# Interface edits in a minibinder designed against a probable phenylacetate degradation protein

Target, a probable phenylacetate degradation protein from Bacillales: MAQEELQLHEGLEATCWELLQQVTDPEIPVISMVEMGMIHKVRVEADVVHVEVLPTFVGCPALEIMKRNITEKLVEAEGINQVQVAFVYDPAWTSDRIALDARDKLKSFGIAPPPLDFKPGDTWEVACPYCDSPYTQMENLFGPAACRSILYCRHCKNPFEALKPIY

Starting minibinder, 78 residues: SRKLYNFLDYLLKEFKKAIDSSEDDFIRMIEDVARKNESMRYNRDVQMILEFLYANAEHKQARKYLFHQFERIKHLLQ

Folding the sequences together gives this model.
């Protein structure tokens, strides 16, 4: 690859990453796919952008929506005529991939963020995103999306959602 | 959640035996698991688990990924 072409591709790749910050998770609209840690690789070859996405759960009906939204956003960039989106499972998505500064956004939206460094044998203990009480209980393993659970705070009497730790 | 854990543990053992089977045999496994766990039939999480199994029964690769996803989720119920 010629040096000028490499520098052009690196500049366009940086532009793509910036544009992807505007592509939200269709299941959690306050969080971008980048903030969720779902964008694994972005690579430009000529006028084609290749994007690798790590889905949070297999069989999610939002995958086609994600592909469409990524494609529509990236073709806004001058110099990109085609976008190829691939869903890959290696490496597997883990909840530690969620950006640290996105975790406060999740709380403000009523979603308890997943614990960091969750390991086999750990107990999943969830603090209420509204009152920080540890006295919460799981009502359902699956919420509206597979990656979320439904819980109840015994202190403030509010139901809320939590993102499962996935390791 | 102990009942849900036990259901998932039982399911995963049967799932692993059938993971490479024909679509018809895989669906038979799902129906057998549901029948043997009739007391859990109306549990919302069990219903969603069964629906995921049916939705992925056609493709063996999808079954494999679903199996590993359920293994991870079972851990959260301990």
């Amino acid at each position: 690859m010629a040096q000028e072409e490499l520098q052009l591709h690196e500049g366009l790749e940086a532009t793509c990453w910036e544009l992807l910050q505007q592509v939200t998770d269709p299941e959690i609209p306050v969080i971008s796919m980048v903030e969720m840690g779902m964008i694994h690789k972005v690579r430009v070859e000529a006028d084609v952008v290749h994007v690798e996405v790590l889905p949070t759960f297999v069989g999610c009906p939002a995958l086609e929506i994600m592909k469409r939204n990524i494609t529509e956003k990236l073709v806004e960039a001058e110099g990109i005529n085609q976008v190829q989106v691939a869903f890959v499972y290696d490496p597997a998505w883990t909840s530690d991939r969620i950006a640290l500064d996105a975790r406060d956004k999740l709380k403000s939206f009523g979603i308890a963020p997943p614990p960091l460094d969750f390991k086999p044998g750990d107990t999943w203990e969830v603090a209420c995103p509204y009152c920080d009480s540890p006295y919460t209980q799981m009502e359902n393993l699956f919420g509206p999306a597979a990656c979320r659970s439904i819980l109840y705070c015994r202190h403030c009497k509010n139901p809320f959602e939590a993102l499962k730790p996935i390791y | 959640s102990r009942k849900l854990y036990n259901f998932l543990d039982y399911l995963l053992k049967e799932f692993k035996k059938a993971i490479d089977s024909s679509e018809d045999d895989f669906i038979r496994m799902i129906e057998d698991v549901a029948r043997k766990n009739e007391s859990m039939r109306y549990n919302r999480d069990v219903q969603m688990i069964l629906e995921f199994l049916y939705a992925n029964a056609e493709h063996k690769q999808a079954r494999k990924y679903l199996f590993h996803q359920f293994e991870r989720i079972k851990h959260l119920l301990q």

The site consists mostly of target loops. Binder helices 3 and 4 cover a hydrophobic surface formed by target Phe57, Val58, Leu141 and Phe142, and helix 4 also reaches target Tyr89, Phe118 and Trp124.

All structures and outcomes here reflect a computational view of the interface, not a laboratory measurement. Each mutant is compared with the parent sequence, meaning the best design up to that point. Edits always refer to the binder.

## 1. R44T

Binder Arg44, in helix 3, hydrogen-bonds to the backbone of target Phe142. With R44T, computed binding goes up, and the edit is kept. Thr44 bonds to target Asn140 instead. Elsewhere, binder Asn56 meets target Val58, and binder Tyr65 gains hydrogen bonds to the backbone of target Pro55 and Trp93. The shorter side chain may let the whole binder settle more favorably.

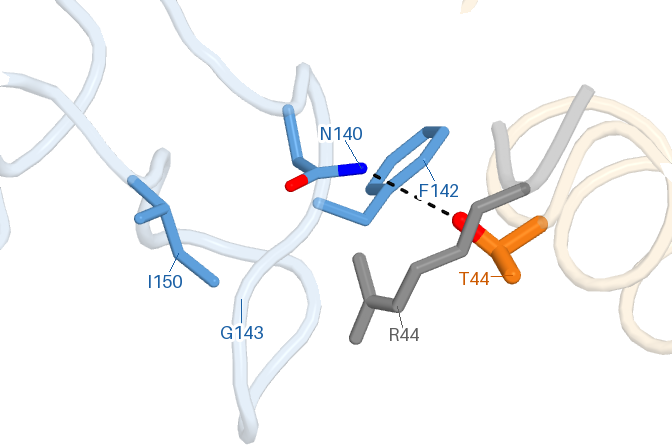
R44T near target Asn140 and Phe142, with the old side chain gray, the new one orange and target residues blue. The close-ups each come from a single predicted structure, whose polar contacts are dashed; some don't hold up in repeat predictions, and the text doesn't count them.

## 2. F52H/N56D/H75W

Binder Phe52 contacts target Phe57, Phe142 and Ala146, binder Asn56 contacts target Val58, and binder His75 now grazes target Tyr167. Predicted binding is essentially unchanged, so the parent sequence stays. His52 and Asp56 hydrogen-bond to the backbone of target Val58 and Gly59, respectively, perhaps offsetting the lost contact with target Phe142 and Ala146. Trp75 remains peripheral.

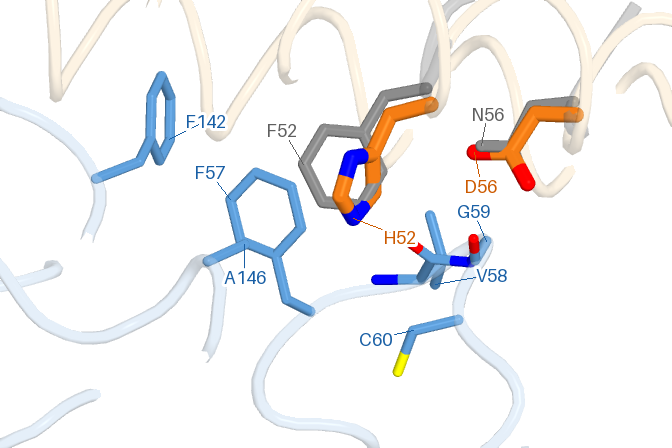
F52H/N56D near target Phe57, Val58, Gly59 and Phe142.

## 3. I49Q

Binder Ile49, in helix 3, rests against target Phe142. The mutant is inferior by the score and is dropped. Gln49 reaches the same residue, but a polar amide probably suits this aromatic surface less well than a branched hydrocarbon does.

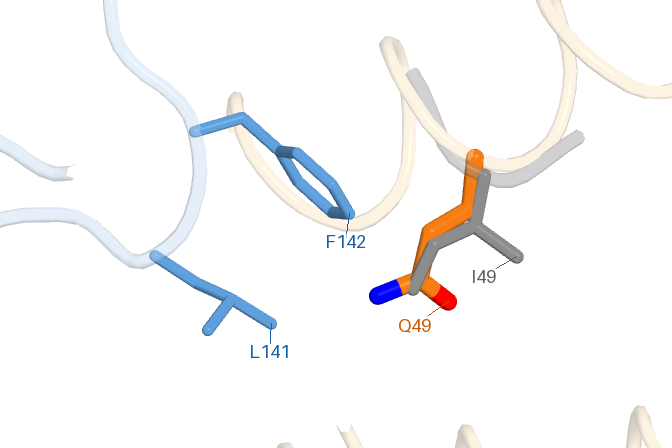
I49Q beside target Leu141 and Phe142.

## 4. D45P

Binder Asp45 lies against target Asn140, Leu141 and Phe142, hydrogen-bonding to the backbone of the last two. Predicted binding is weaker with proline, and aspartate stays. Pro45 still touches target Leu141 and Phe142 but makes neither bond. The missing carboxylate is the likely cause, although proline may also strain helix 3.

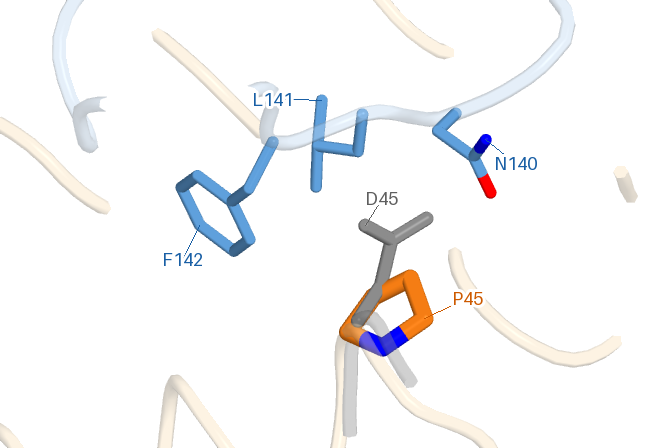
D45P beside target Asn140, Leu141 and Phe142.

## 5. Q69K/R72M/L77Y

In helix 4, binder Gln69 hydrogen-bonds to the backbone of target Thr56 and contacts target Phe57. Binder Arg72 and Leu77 touch target Tyr167 and Leu141, respectively. Computed binding goes down sharply, and no edit is kept.

Lys69 trades the Thr56 bond for one to the backbone of target Trp93. Both it and Met72 reach target Ile166, while Tyr77 adds target Met138. Burying a lysine charge or fitting a bulky tyrosine may cost more than these contacts return.

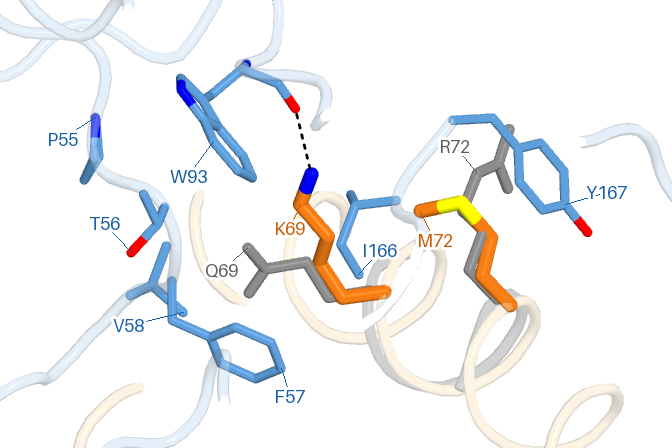
Q69K/R72M near target Thr56, Phe57, Trp93, Ile166 and Tyr167.

## 6. T44R/A55H/Q69K

Binder Thr44 and Gln69 hydrogen-bond to target Asn140 and Thr56, respectively, while binder Ala55 sits just within reach of target Gly59. The mutant is far inferior by the score and is discarded. It cannot be placed reliably on the target, so contacts offer no explanation. Undoing the favorable R44T plausibly contributes, and Q69K again accompanies a large loss.

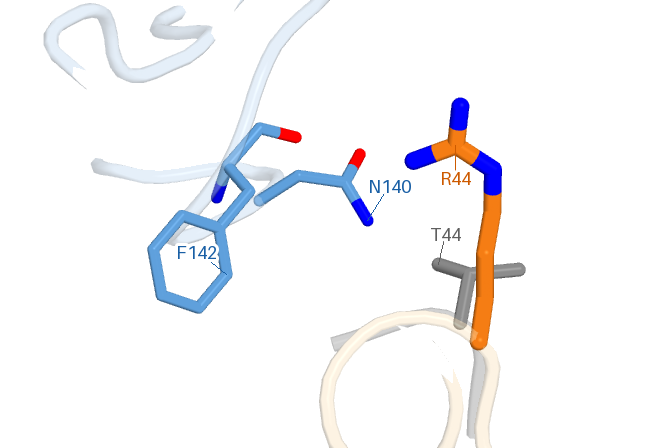
T44R near target Asn140 and Phe142, with the mutant laid onto the parent's pose.

## 7. M48Q/I49V/R72H

Binder Met48 and Ile49 both lean on target Phe142, and binder Arg72 on target Tyr167. Predicted binding is weaker, leaving the parent sequence in place. Gln48 and Val49 keep their partner, and His72 adds target Ile166. A more polar residue at 48 and a smaller one at 49 may cover target Phe142 less well, though the edits are not separated.

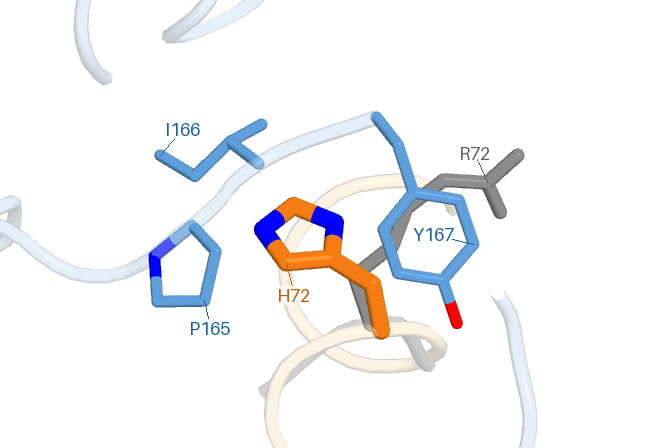
R72H beside target Pro165, Ile166 and Tyr167.

## 8. H75Y

Binder His75, near the end of helix 4, makes only glancing contact with target Tyr167. Computed binding holds level with tyrosine, and the edit is not adopted. Tyr75 is just as loosely engaged, which suggests that the type of ring matters little in this pose.

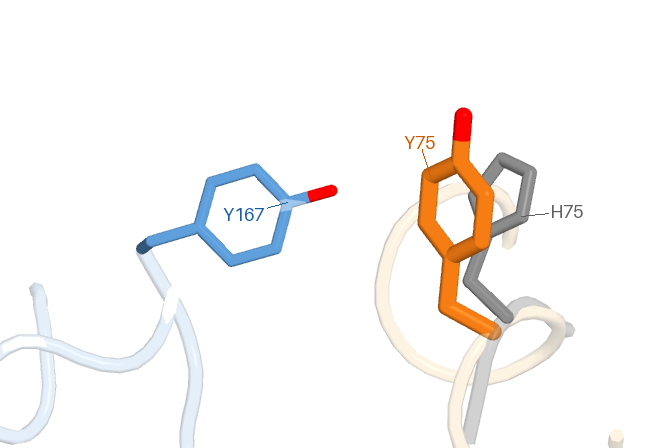
H75Y beside target Tyr167.

## 9. I73N

Binder Ile73, in helix 4, sits among target Phe57, Leu141, Phe142 and Lys164. The mutant is about equal by the score, so the parent sequence stands. Asn73 loses target Phe57 but hydrogen-bonds to target Lys164, possibly exchanging hydrophobic contact for a polar interaction of similar value.

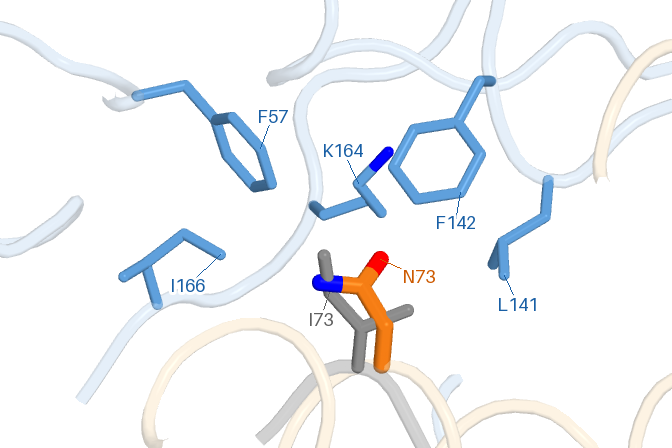
I73N among target Phe57, Leu141, Phe142 and Lys164.

## 10. H59E

Binder His59 lies in the loop between helices 3 and 4, without a consistent target partner. Predicted binding is stronger with glutamate, and H59E joins the parent sequence. Glu59 only brushes target Tyr89, too little to explain the gain. An effect on local charge or loop conformation is possible.

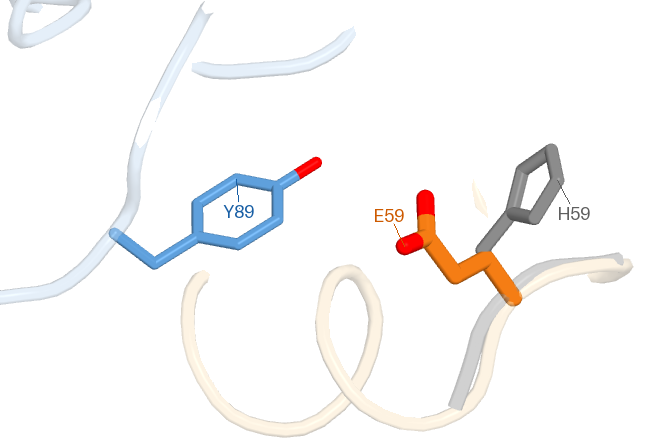
H59E near target Tyr89.

## 11. Q69V/H75N

Binder Gln69 engages the backbone of target Thr56 and lies against target Phe57, while binder His75 skims target Tyr167. Computed binding goes down steeply, and both edits are rejected. The modelled placement is too uncertain for new contacts to be read. Since position 75 tolerates other residues, suspicion falls on Val69, whose side chain cannot hydrogen-bond and is less suited to a helix.

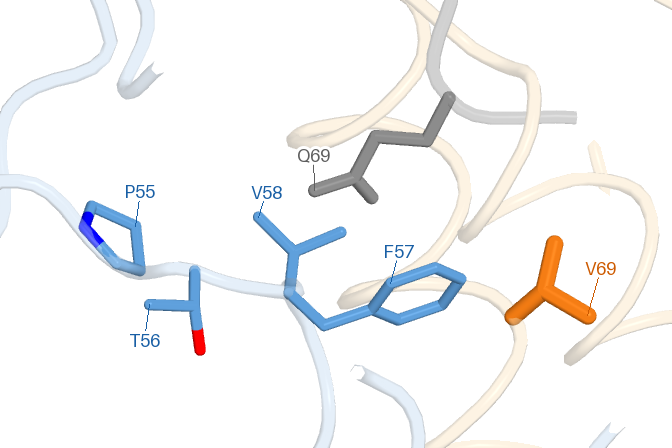
Q69V near target Thr56, Phe57 and Val58, with the mutant laid onto the parent's pose.

## 12. L4I/Q61E

Binder Leu4, in helix 1, contacts target Leu141, and binder Gln61, in helix 4, contacts target Tyr89. This pair is inferior by the score and is not carried forward. Ile4 scarcely reaches its partner, and Glu61 has no lasting contact with the target. Either loss could account for the decline.

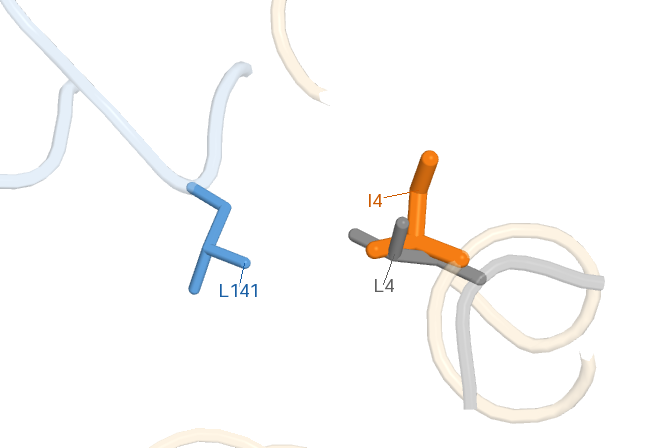
L4I beside target Leu141.

## 13. F52L/Y65A

Binder Phe52 now contacts target Phe57, Gly59 and Ala146. Binder Tyr65 touches target Val58, Tyr89 and Ala92 and hydrogen-bonds to the backbone of target Pro55 and Trp93. Computed binding goes up, and both edits are kept.

Leu52 retains its predecessor's partners and adds target Phe142, whereas Ala65 keeps only target Tyr89. Target Val58 loses binder Leu66 but gains contact with binder Gln69 and a backbone hydrogen bond with binder Asn56. Binder Ala62 also meets target Tyr89. Smaller side chains may let the helices sit closer, outweighing the lost bonds.

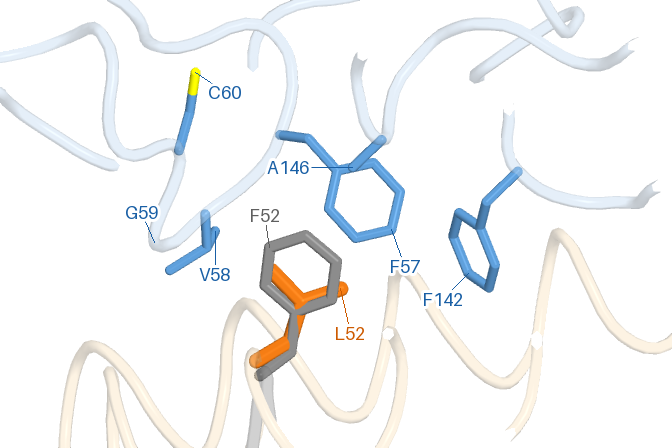
F52L among target Phe57, Gly59, Phe142 and Ala146.

## 14. R72I

Binder Arg72 lies along target Tyr167 and hydrogen-bonds to its backbone. Predicted binding is about the same with isoleucine, so the parent sequence is retained. Ile72 contacts target Ile166 and Tyr167, while binder His68 takes over bonding to that backbone, which may explain the even exchange.

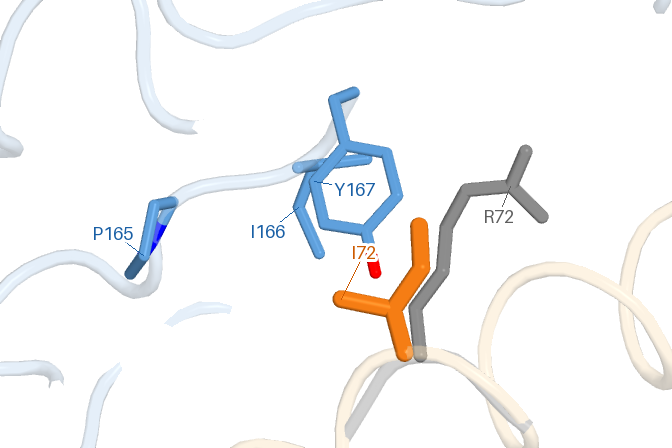
R72I beside target Pro165, Ile166 and Tyr167.

## 15. N56V/R72I/I73A

Binder Asn56 and Arg72 hydrogen-bond to the backbone of target Val58 and Tyr167, respectively. Binder Ile73 contacts target Phe57, Leu141, Phe142 and Lys164. The mutant is superior by the score, and all three edits are kept.

Val56 lightly touches target Val58 and Gly59, Ile72 covers target Ile166 and Tyr167, and Ala73 retains only target Leu141. Binder Leu66, His68 and His75 gain interactions with target Val58, Tyr167 and Phe118, respectively, while binder Leu52 loses target Phe142. Because R72I alone is neutral, the gain probably involves N56V, I73A or the combination, perhaps through a reseating of helix 4.

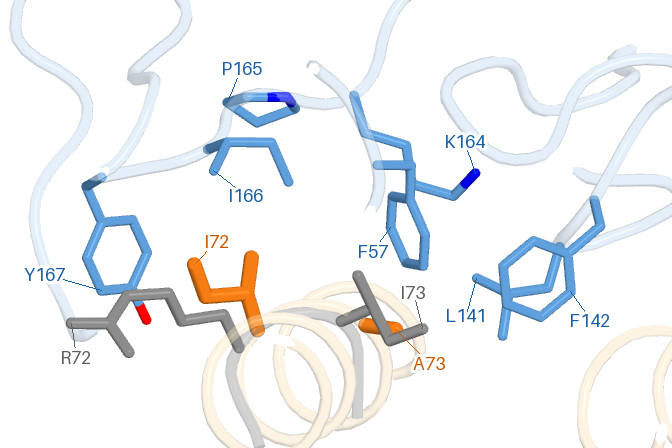
R72I/I73A near target Phe57, Leu141, Phe142, Ile166 and Tyr167.

## What the predictions favor

Mutant 15 is the best overall. It carries R44T/F52L/N56V/H59E/Y65A/R72I/I73A, its interface is modelled with confidence, and its predicted binding is far stronger than that of the start.

Final sequence: SRKLYNFLDYLLKEFKKAIDSSEDDFIRMIEDVARKNESMRYNTDVQMILELLYAVAEEKQARKALFHQFEIAKHLLQ

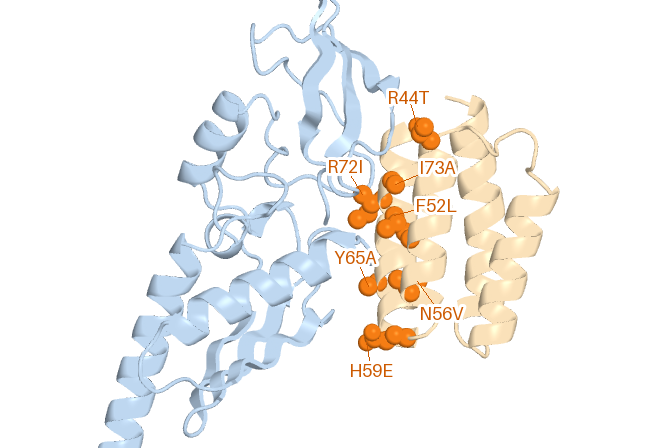
The final complex, with the target pale blue, the binder pale orange and side chains that differ from the start as orange spheres.

The predictions favor hydrophobic cover over the target's loops. Binder Met48 and Ile49 cover target Phe142, binder Leu4 and Leu77 meet target Leu141, and binder Leu52, Leu66 and Phe70 surround target Phe57. At the end of helix 4, binder Leu76 contacts target Phe118 and Trp124, while binder His75, peripheral in several earlier designs, bonds to the backbone of target Gly121 and Asp122.

Polar side chains appear to anchor this cover: binder Asp45 on the backbone of target Leu141 and Phe142, and binder Gln69 on that of target Thr56 and Val58. Binder Thr44 and Glu59 each improve computed binding as single edits. Aliphatic residues at binder positions 52, 56 and 72 and alanine at 65 and 73 are supported only in combination.

The predictions disfavor proline at binder position 45, glutamine at 49, and the paired loosening of contacts at 4 and 61. Replacing binder Gln69 looks riskiest: every mutant that does so shows a large fall in computed binding, although none changes that residue alone.